# Design review: a minibinder for a TerB-C domain-containing protein

The target is a TerB-C domain-containing protein from Cyclobacteriaceae.

Target sequence, possibly one domain of the protein: MTVQINSNYLEKYAEEYATIVCERYYSGKQFITGQDIIQLTSSIQVNFFVIKRLFELWQEELNKLKSNPYFDYRDISVHEALTQFMNVLSRRIKVEKGHLQPLVKHALMQSVQVATDPVSFYQKEIDKAPSGKINEYLKENKKYYKWNAQVISFLIDKAGFGHDESAYKRAIAANYQVISENLESVNLLIATLGDVKAFDLDAYLIQNDTPASLEKEPEQEVSNKEESSFFDEVEKDTTPSPETPVKTEIKEEPKAVVTMERPKPSSASSSISASELKHRFSAETYRGMKGVIGELSEGLAINQRFMFTKELFDGNADLLSHALKSIDNCNSFDQAIELINQRYVSELGWEGSSEEVQEFLQLVYRRFLD

Starting binder, 64 residues: MSREEYLEFLEDAVDDVIDNGGDISPSDQRELLFQLFFFSFPYGSSDDVDDLLDRLEDYIFSSS

This is the structural model for those sequences.
Amino acid sequence: MTVQINSNYLEKYAEEYATIVCERYYSGKQFITGQDIIQLTSSIQVNFFVIKRLFELWQEELNKLKSNPYFDYRDISVHEALTQFMNVLSRRIKVEKGHLQPLVKHALMQSVQVATDPVSFYQKEIDKAPSGKINEYLKENKKYYKWNAQVISFLIDKAGFGHDESAYKRAIAANYQVISENLESVNLLIATLGDVKAFDLDAYLIQNDTPASLEKEPEQEVSNKEESSFFDEVEKDTTPSPETPVKTEIKEEPKAVVTMERPKPSSASSSISASELKHRFSAETYRGMKGVIGELSEGLAINQRFMFTKELFDGNADLLSHALKSIDNCNSFDQAIELINQRYVSELGWEGSSEEVQEFLQLVYRRFLD
Amino acid sequence: MSREEYLEFLEDAVDDVIDNGGDISPSDQRELLFQLFFFSFPYGSSDDVDDLLDRLEDYIFSSS
């Protein structure tokens, strides 16, 4: 592509775009989690590039950690512990406004670039790959590519080019020459940004040829230096990975599979003793995780949410959500156990010895630890 | 949770969403999709996860 670009326009637009998006989302919330990033804007490519940027920044922090010269990160025990840490962390994504906004700005700029110059964009993706791992990098990142993905998709999952960066770049350019008339319209892709802020494609693509009457700047004071420094600094500033499971209303339940279990008899001796649980749980090592759990309604990972809904609440996620909110309103573990005994043990057939019940009760116990 | 246990959970959850779509909330469906994006963070790339992601993504965005 030989078209000139107005980098200042894109920088200013992306900053304003990200400001609007974040002001809309955070007007009633302190944090964003994965469920809301997926639908953050009406432009799916922007949303997926926010996720991609989050992963890139965390990968950079992990690489810094593993380069520490005083410890052996290749030891099997250390590797396993690190993998478990990353596993837990992946379910604890929780991002504040000040840290999300640079991600959205970066994602928007990447989305415009892939829409308007997909050859250059995908060739730069090749440059990001670790030495000798181009196919692996593309395979990992293919899930983020929604706009003009056909430019790169023919190279993903193929073993034909080995690790030759130049061969990949030439193949990208050659494929584009063949398929460019069949790709998504630039105007249609860019139009999806308009739900936030209209993008002036003519102002972007014609910087050096004419003083555009479509532009009115306040062009130069704000964004020129920001563009180049911002790319580097955004990589540093956006490392939060909180995971906040949101509960929610599961609206339509085909309870057919669940409600038939309602007549299941409950044991007459199924009452749960708070004092016995306190003795057992206080003797365990779970105290190392106290203080991390805020409200239960915000603290469940998605796998726990699915498991508790299915196994403890007859597949009724509204019932789980209501239970968590009711427990969060209790003043003590004793009060929470009394509530649980009154409402759920007999009606839902909980056995105090079951693993699922015990895991749930451990979370309740930790909620009320200080 | 081990890699295999978590992958099995993701497989079962995606199947449950697709088969029983009205039973699983839209926000839980989106959280599940987000977790499929992030699976590679602790475990690296996987063809199995890529297939789950494609299926769930198609379900979420074609049904909305």
């Amino acid at each position: 592509m030989t078209v000139q670009i107005n980098s200042n326009y894109l920088e200013k637009y992306a900053e304003e775009y990200a400001t609007i998006v974040c002001e809309r989302y955070y007007s009633g919330k302190q944090f964003i989690t994965g469920q809301d990033i997926i639908q953050l804007t009406s432009s799916i490519q922007v949303n997926f590039f926010v996720i991609k940027r989050l992963f890139e920044l965390w990968q950079e922090e992990l690489n810094k950690l593993k380069s520490n010269p005083y410890f052996d990160y290749r030891d099997i025990s250390v590797h396993e512990a690190l993998t478990q840490f990353m596993n837990v962390l992946s379910r604890r994504i929780k991002v504040e406004k000040g840290h999300l906004q640079p991600l959205v700005k970066h994602a928007l700029m990447q989305s415009v670039q892939v829409a308007t110059d997909p050859v250059s964009f995908y060739q730069k993706e090749i440059d990001k790959a670790p030495s000798g791992k181009i196919n692996e990098y593309l395979k990992e990142n293919k899930k983020y590519y929604k706009w003009n993905a056909q430019v790169i998709s023919f190279l993903i999952d193929k073993a034909g080019f080995g690790h030759d960066e130049s061969a990949y770049k030439r193949a990208i350019a050659a494929n584009y020459q063949v398929i460019s008339e069949n790709l998504e319209s630039v105007n249609l892709l860019i139009a999806t940004l308009g739900d936030v802020k209209a993008f002036d494609l003519d102002a972007y693509l014609i910087q050096n040829d004419t003083p555009a009457s479509l532009e009115k700047e306040p062009e130069q004071e704000v964004s020129n230096k920001e563009e180049s420094s911002f790319f580097d600094e955004v990589e540093k500033d956006t490392t939060p990975s909180p995971e906040t499971p949101v509960k929610t209303e599961i609206k339509e339940e085909p309870k057919a599979v669940v409600t038939m279990e309602r007549p299941k008899p409950s044991s007459a001796s199924s009452s749960i003793s708070a004092s016995e649980l306190k003795h057992r749980f206080s003797a365990e090592t779970y105290r190392g995780m106290k203080g991390v759990i805020g409200e239960l309604s915000e603290g469940l990972a998605i796998n726990q949410r699915f498991m508790f809904t299915k196994e403890l609440f007859d597949g009724n996620a509204d019932l789980l959500s209501h239970a968590l909110k009711s427990i969060d309103n209790c003043n003590s573990f004793d009060q929470a156990i009394e509530l649980i005994n009154q409402r759920y043990v007999s009606e839902l057939g909980w056995e105090g010895s079951s693993e699922e019940v015990q895991e749930f009760l451990q979370l309740v116990y930790r909620r009320f630890l200080d | 949770m081990s890699r295999e246990e978590y992958l099995e959970f993701l497989e079962d959850a995606v199947d449950d969403v697709i088969d029983n779509g009205g039973d699983i909330s839209p926000s839980d469906q989106r959280e599940l999709l987000f977790q499929l994006f992030f699976f590679s963070f602790p475990y690296g790339s996987s063809d199995d996860v890529d297939d789950l992601l494609d299926r769930l993504e198609d379900y979420i965005f074609s049904s909305s």

All structures and binding outcomes here are computed predictions, not measurements.

## Step 1: F34M and Y43R

If F34M and Y43R are applied to the binder, predicted binding goes down. Both sit in helix 2. F34 lies against target G34, I38, I51 and I93, and the more flexible methionine no longer reaches I93. R43 trades the tyrosine's hydrogen bond to target N87 for one to H79. The binder also shifts, and either change could be responsible. The starting design remains the parent, the best design so far and the base for the next step.

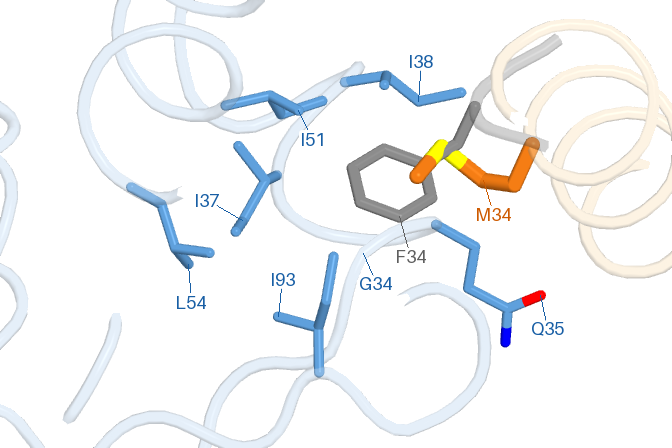
F34M near target G34, I38, I51 and I93, with the old side chain gray, the new one orange and target residues blue. These views use one predicted model apiece and draw its polar contacts as dashes; the description keeps to bonds found in a majority of the models.

## Step 2: R30L and F38Q

Once R30L and F38Q enter helix 2, the modelled interaction weakens sharply. Leucine cannot make the arginine's hydrogen bonds to target Q39 and the Q35 backbone. Q38 gains a bond to the backbone of target S90 but gives up the ring's contacts with I51, L54 and I93. A polar amide probably suits these greasy residues poorly, though the cost may be shared with R30L.

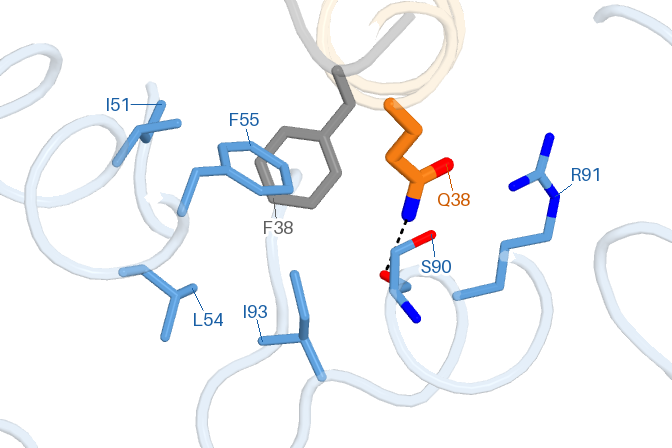
F38Q among target I51, L54, F55, S90, R91 and I93.

## Step 3: F34D and S40T

The expected effect of F34D and S40T on affinity is strongly detrimental. The variant cannot be placed reliably, so its contacts are unknown. Aspartate would bring a charge among the target isoleucines around binder F34, a likely penalty. S40T, also in helix 2, might disturb the serine's hydrogen bond to target E140.

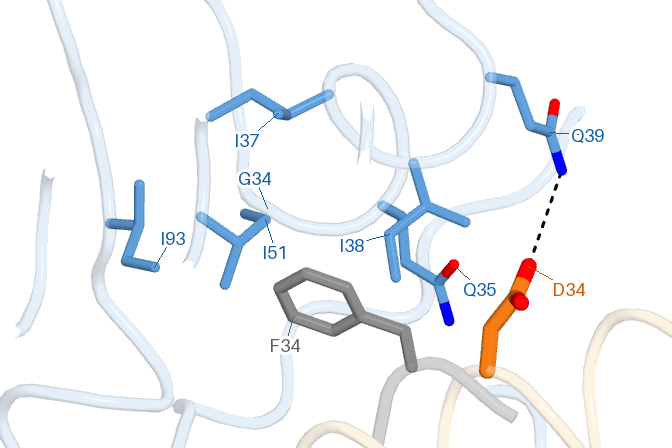
F34D beside target G34, I38, I51 and I93.

## Step 4: E31D and F41E

E31D and F41E against the parent: a large predicted advantage to the parent. In helix 2, the shorter D31 loses a hydrogen bond to the backbone of target Q35 and contact with I302. F41 covers target F55, W58 and M86, whereas E41 keeps only F55 of these, adding a salt bridge to K143 and a hydrogen bond to Y144. The polar gains apparently do not repay the losses.

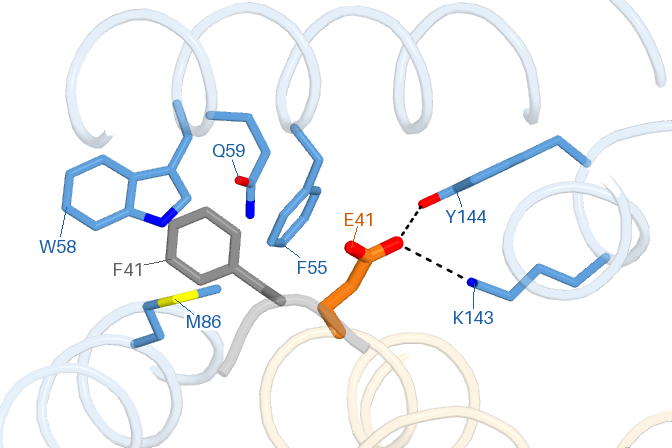
F41E with target F55, W58, M86, K143 and Y144.

## Step 5: G22H and R30L

If G22H and R30L are made, computed binding drops steeply. Binder loop position 22 has no lasting target contact with either residue. L30 still touches target Q35, I38 and Q39, but without hydrogen bonds. A second large loss involving R30L suggests that those bonds matter, although replacing a glycine could also strain the loop.

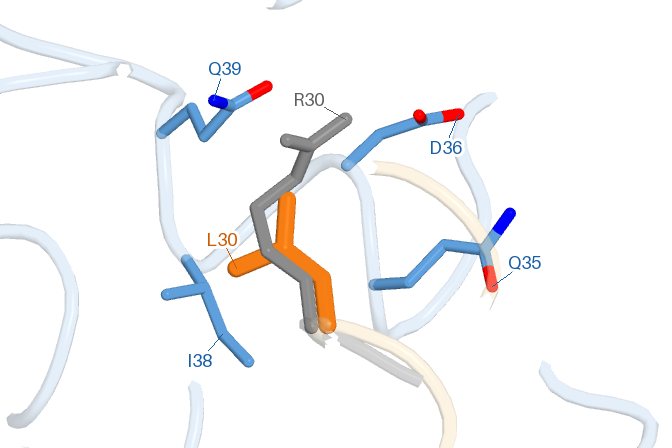
R30L next to target Q35, D36, I38 and Q39.

## Step 6: L33A and F61L

With L33A and F61L introduced, the predicted interaction becomes much weaker. No dependable bound arrangement emerges. In the parent, L33 of helix 2 meets target I38, and F61 of helix 3 meets target I44 and F48. Shrinking both side chains plausibly leaves too little to cover this hydrophobic patch.

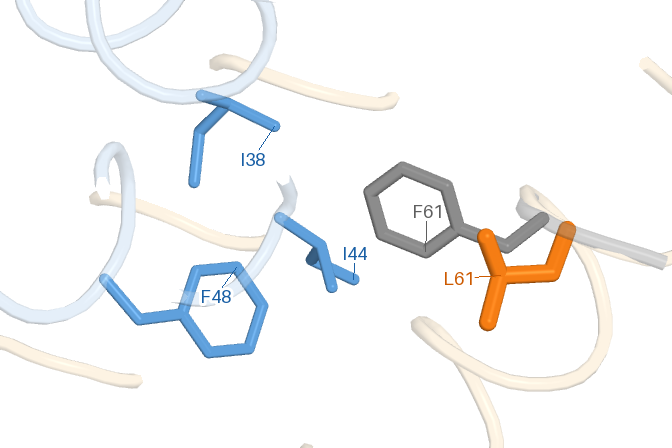
F61L, overlaid on the parent's pose, near target I38, I44 and F48.

## Step 7: D23K and E57T

The predicted effect of D23K and E57T on affinity is beneficial. Binder loop residue D23 only grazes target G315, and K23 has no steady partner. In helix 3, T57 keeps the glutamate's contact with target F48 but loses its salt bridge to K146. The binder shifts, yet the contacts do not explain the gain. Both changes are carried forward.

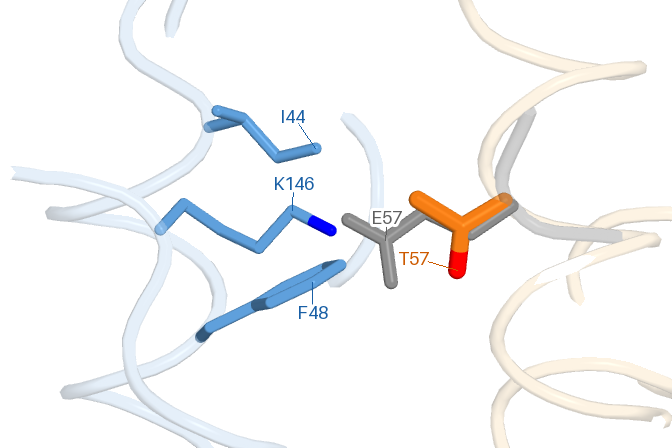
E57T near target I44, F48 and K146, with the old binder overlaid on the new pose.

## Step 8: F41E and S64N

Set against the new parent, F41E with S64N is at a disadvantage in modelled binding. F41 now rests on target W58, Q59, L62 and M86. Glutamate leaves these for F55 and again pairs with K143 and Y144, while binder Y43 loses its hydrogen bond to target N87. The binder's terminal position 64 stays uninvolved. Together with step 4, this suggests that ring packing is worth more at 41 than a salt bridge.

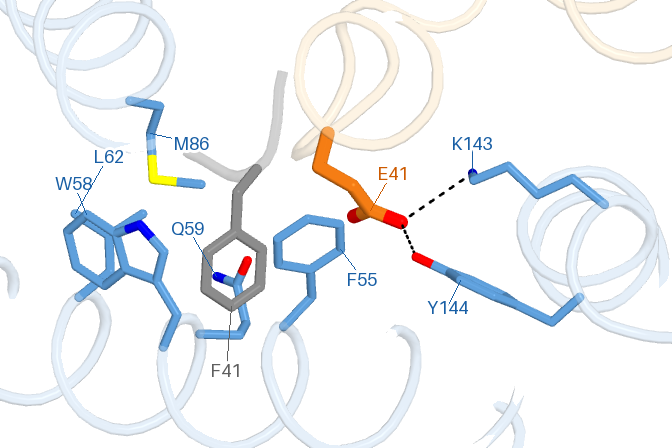
F41E among target F55, W58, Q59, L62, M86, K143 and Y144.

## Step 9: F37D and D47R

If the binder takes F37D and D47R, binding is predicted to fall a long way. The variant has no trustworthy placement. F37, in helix 2, spans target I38, F48, I51, K143 and Y144, while D47 in helix 3 has no stable contact in this parent. Swapping so central a ring for a small acid is the likelier cause.

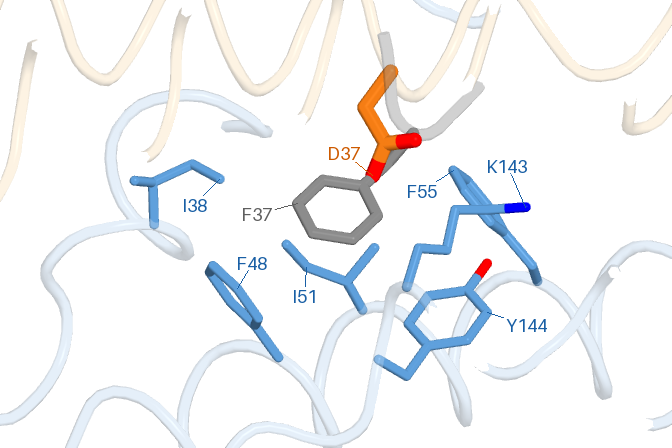
F37D, overlaid on the parent's pose, with target I38, F48, I51, K143 and Y144.

## Step 10: F37Y and R55K

Once F37Y and R55K are introduced, the computed interaction weakens. Y37 forms hydrogen bonds to target K146 and the K143 backbone, but loses I38 and I51. Its hydroxyl seems to draw the ring toward polar partners and away from the isoleucines. Neither residue at position 55 of the binder's helix 3 holds a target contact.

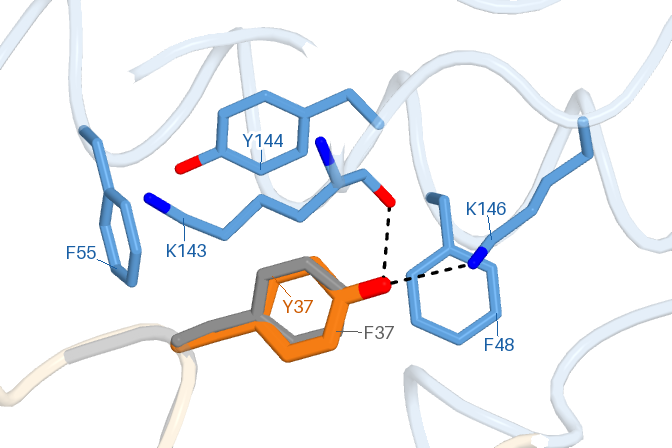
F37Y near target F48, K143, Y144 and K146, with the old binder overlaid on the new pose.

## Step 11: F37Y and D48I

The expected effect of F37Y and D48I on affinity is detrimental. Y37 makes the same trade as before, and binder T57 again loses target F48. Binder position 48, in helix 3, has no steady contact either way. Two losses with different companions point to the tyrosine, although it is not tested alone.

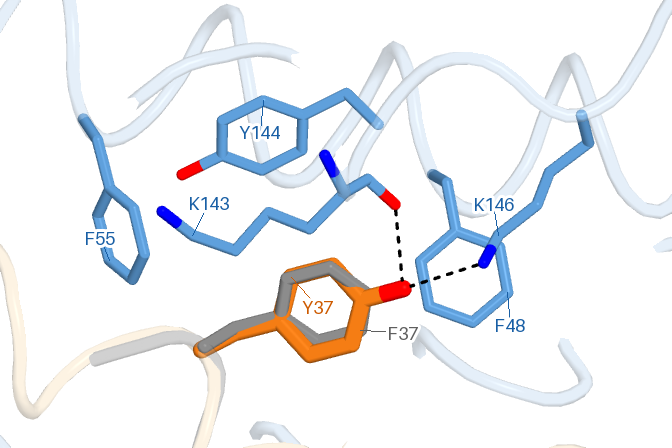
F37Y beside target F48, F55, K143, Y144 and K146, with the old binder overlaid on the new pose.

## Step 12: F38Y and L53I

F38Y and L53I against the parent: the predicted advantage goes to the variant. Y38 keeps the ring's contacts with target F55, W58, M86 and S90 and adds a hydrogen bond to the M86 backbone. In helix 3, I53 meets target K143 as leucine does. Unlike at 37, the hydroxyl finds a partner with little loss of packing. This may explain the gain, though L53I could contribute. Both changes join the parent.

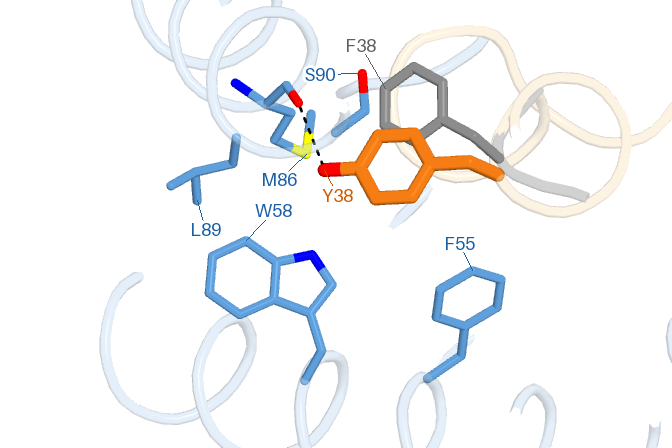
F38Y with target F55, W58, M86 and S90, the old binder overlaid on the new pose.

## Step 13: P42Q and S45A

If P42Q and S45A are applied, modelled binding goes up. Q42, like the proline, only brushes target T83, M86 and N87. In the following loop, A45 settles against target E140, which serine hardly reaches. These small differences explain little. Removing proline restores a backbone NH and may steady the end of helix 2, but that is an inference. Both changes are kept.

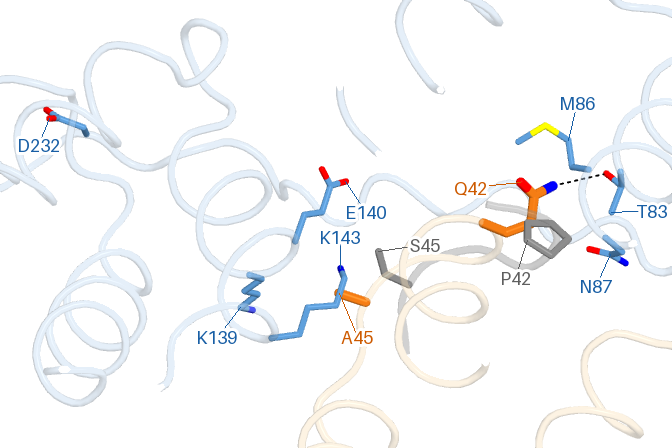
P42Q and S45A near target T83, M86, N87 and E140.

## Step 14: E4L and S40Q

With E4L and S40Q in place, the predicted interaction weakens greatly. Position 4, in the binder's helix 1, has no regular contact before or after. Q40 retains the serine's hydrogen bond to target K143 but not its close packing. The binder moves, separating its F9 from target I302 and its F34 from target I93. Glutamine may be too long here, though an effect of E4L cannot be excluded.

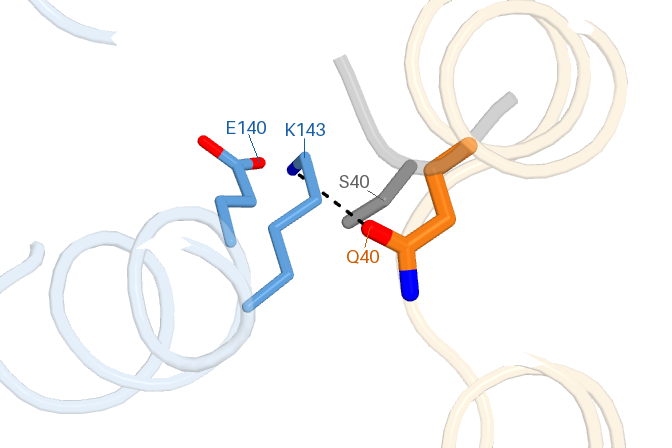
S40Q beside target E140 and K143.

## Step 15: D50P and F61L

For affinity, D50P and F61L are expected to be detrimental. D50 lies at the fringe of target K139, K142 and K143. Proline removes a charge that complements these lysines and may distort helix 3. L61 loses the phenylalanine's hold on target I38 and I44. Either could account for the decline.

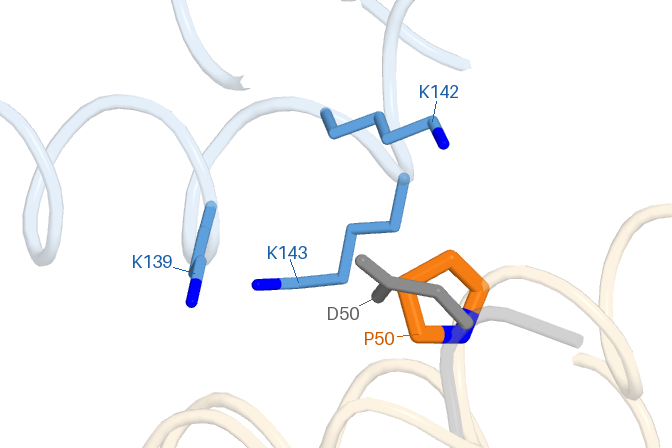
D50P near target K139, K142 and K143.

## Step 16: S25D and L32K

Comparing S25D and L32K with the parent, computed binding favors the parent. Loop residue S25 skims target A317, and L32 in helix 2 skims target I302 and F306. Neither replacement keeps a contact. The binder shifts, and its A13 and I24 come off target F306. New charges may unsettle this hydrophobic edge of the interface.

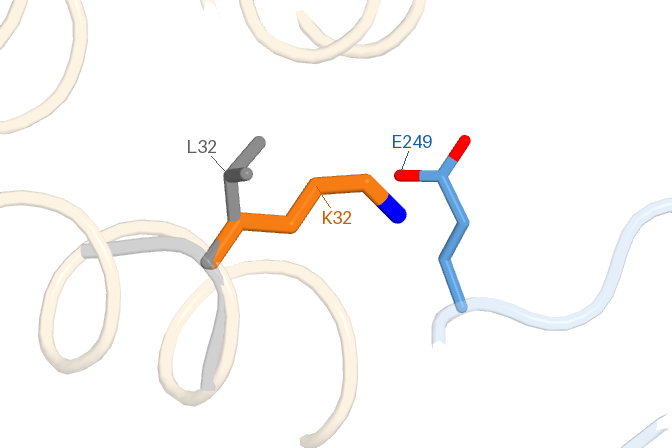
L32K with target E249, the old binder overlaid on the new pose.

## Step 17: F37R and D50L

If F37R and D50L are made, predicted binding falls sharply. The complex is too uncertain for its contacts to be read. Arginine would put a charge into the largely hydrophobic site of binder F37, close to the like charge of target K143. D50L also removes an acid near the target's lysines, but the other results at 37 make F37R the main suspect.

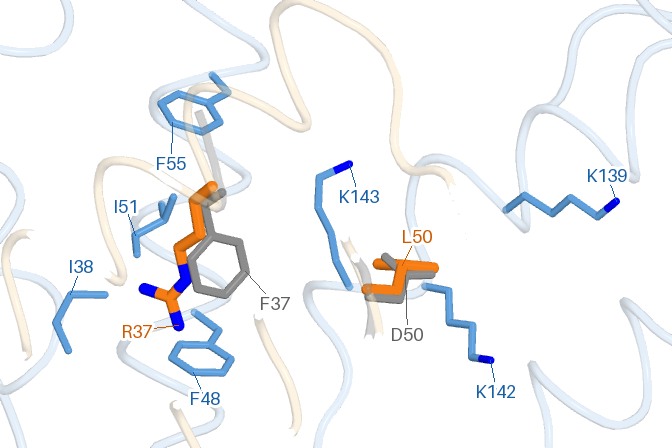
F37R and D50L, overlaid on the parent's pose, with target I38, F48, I51, K139, K142 and K143.

## The final design

The best design comes from step 13 and carries D23K, F38Y, P42Q, S45A, L53I and E57T. It is predicted to bind far better than the start, with a confidently modelled interface.

Final sequence: MSREEYLEFLEDAVDDVIDNGGKISPSDQRELLFQLFYFSFQYGASDDVDDLIDRLTDYIFSSS

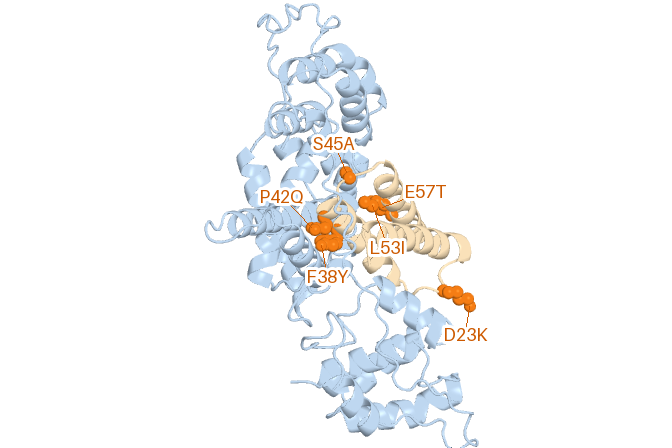
The final complex, with the target pale blue, the binder pale orange and side chains that differ from the start as orange spheres.

## What this target wants from a binder

The predictions favor an aromatic face on binder helix 2. F34 covers target I38, I51 and I93, F37 reaches from target I38 and F48 to Y144, and F41 meets target F55 and W58. Phenylalanine is preferred over every alternative tried at these three positions. At binder position 38, tyrosine fits, keeping its packing while bonding to the backbone of target M86.

Around this core, the favored designs keep binder R30 for its hydrogen bond to target Q39, a small serine at 40 beside target K143, and bulky hydrophobic L33 and F61 over the target's I38, I44 and F48 patch. Binder F9, A13 and I24 cover a second patch at target F306, flanked by a salt bridge from binder D28 to target R305.

The predictions argue against charges at binder positions 34, 37 and 41, a hydroxyl on the ring at 37, and leucine at 30. Because every change comes in a pair, the case is less certain against glutamine at 38 or 40, smaller residues at 33 and 61, charges at 25 and 32, and proline in helix 3. In the aromatic core, they favor a new polar bond only where the ring's packing largely survives.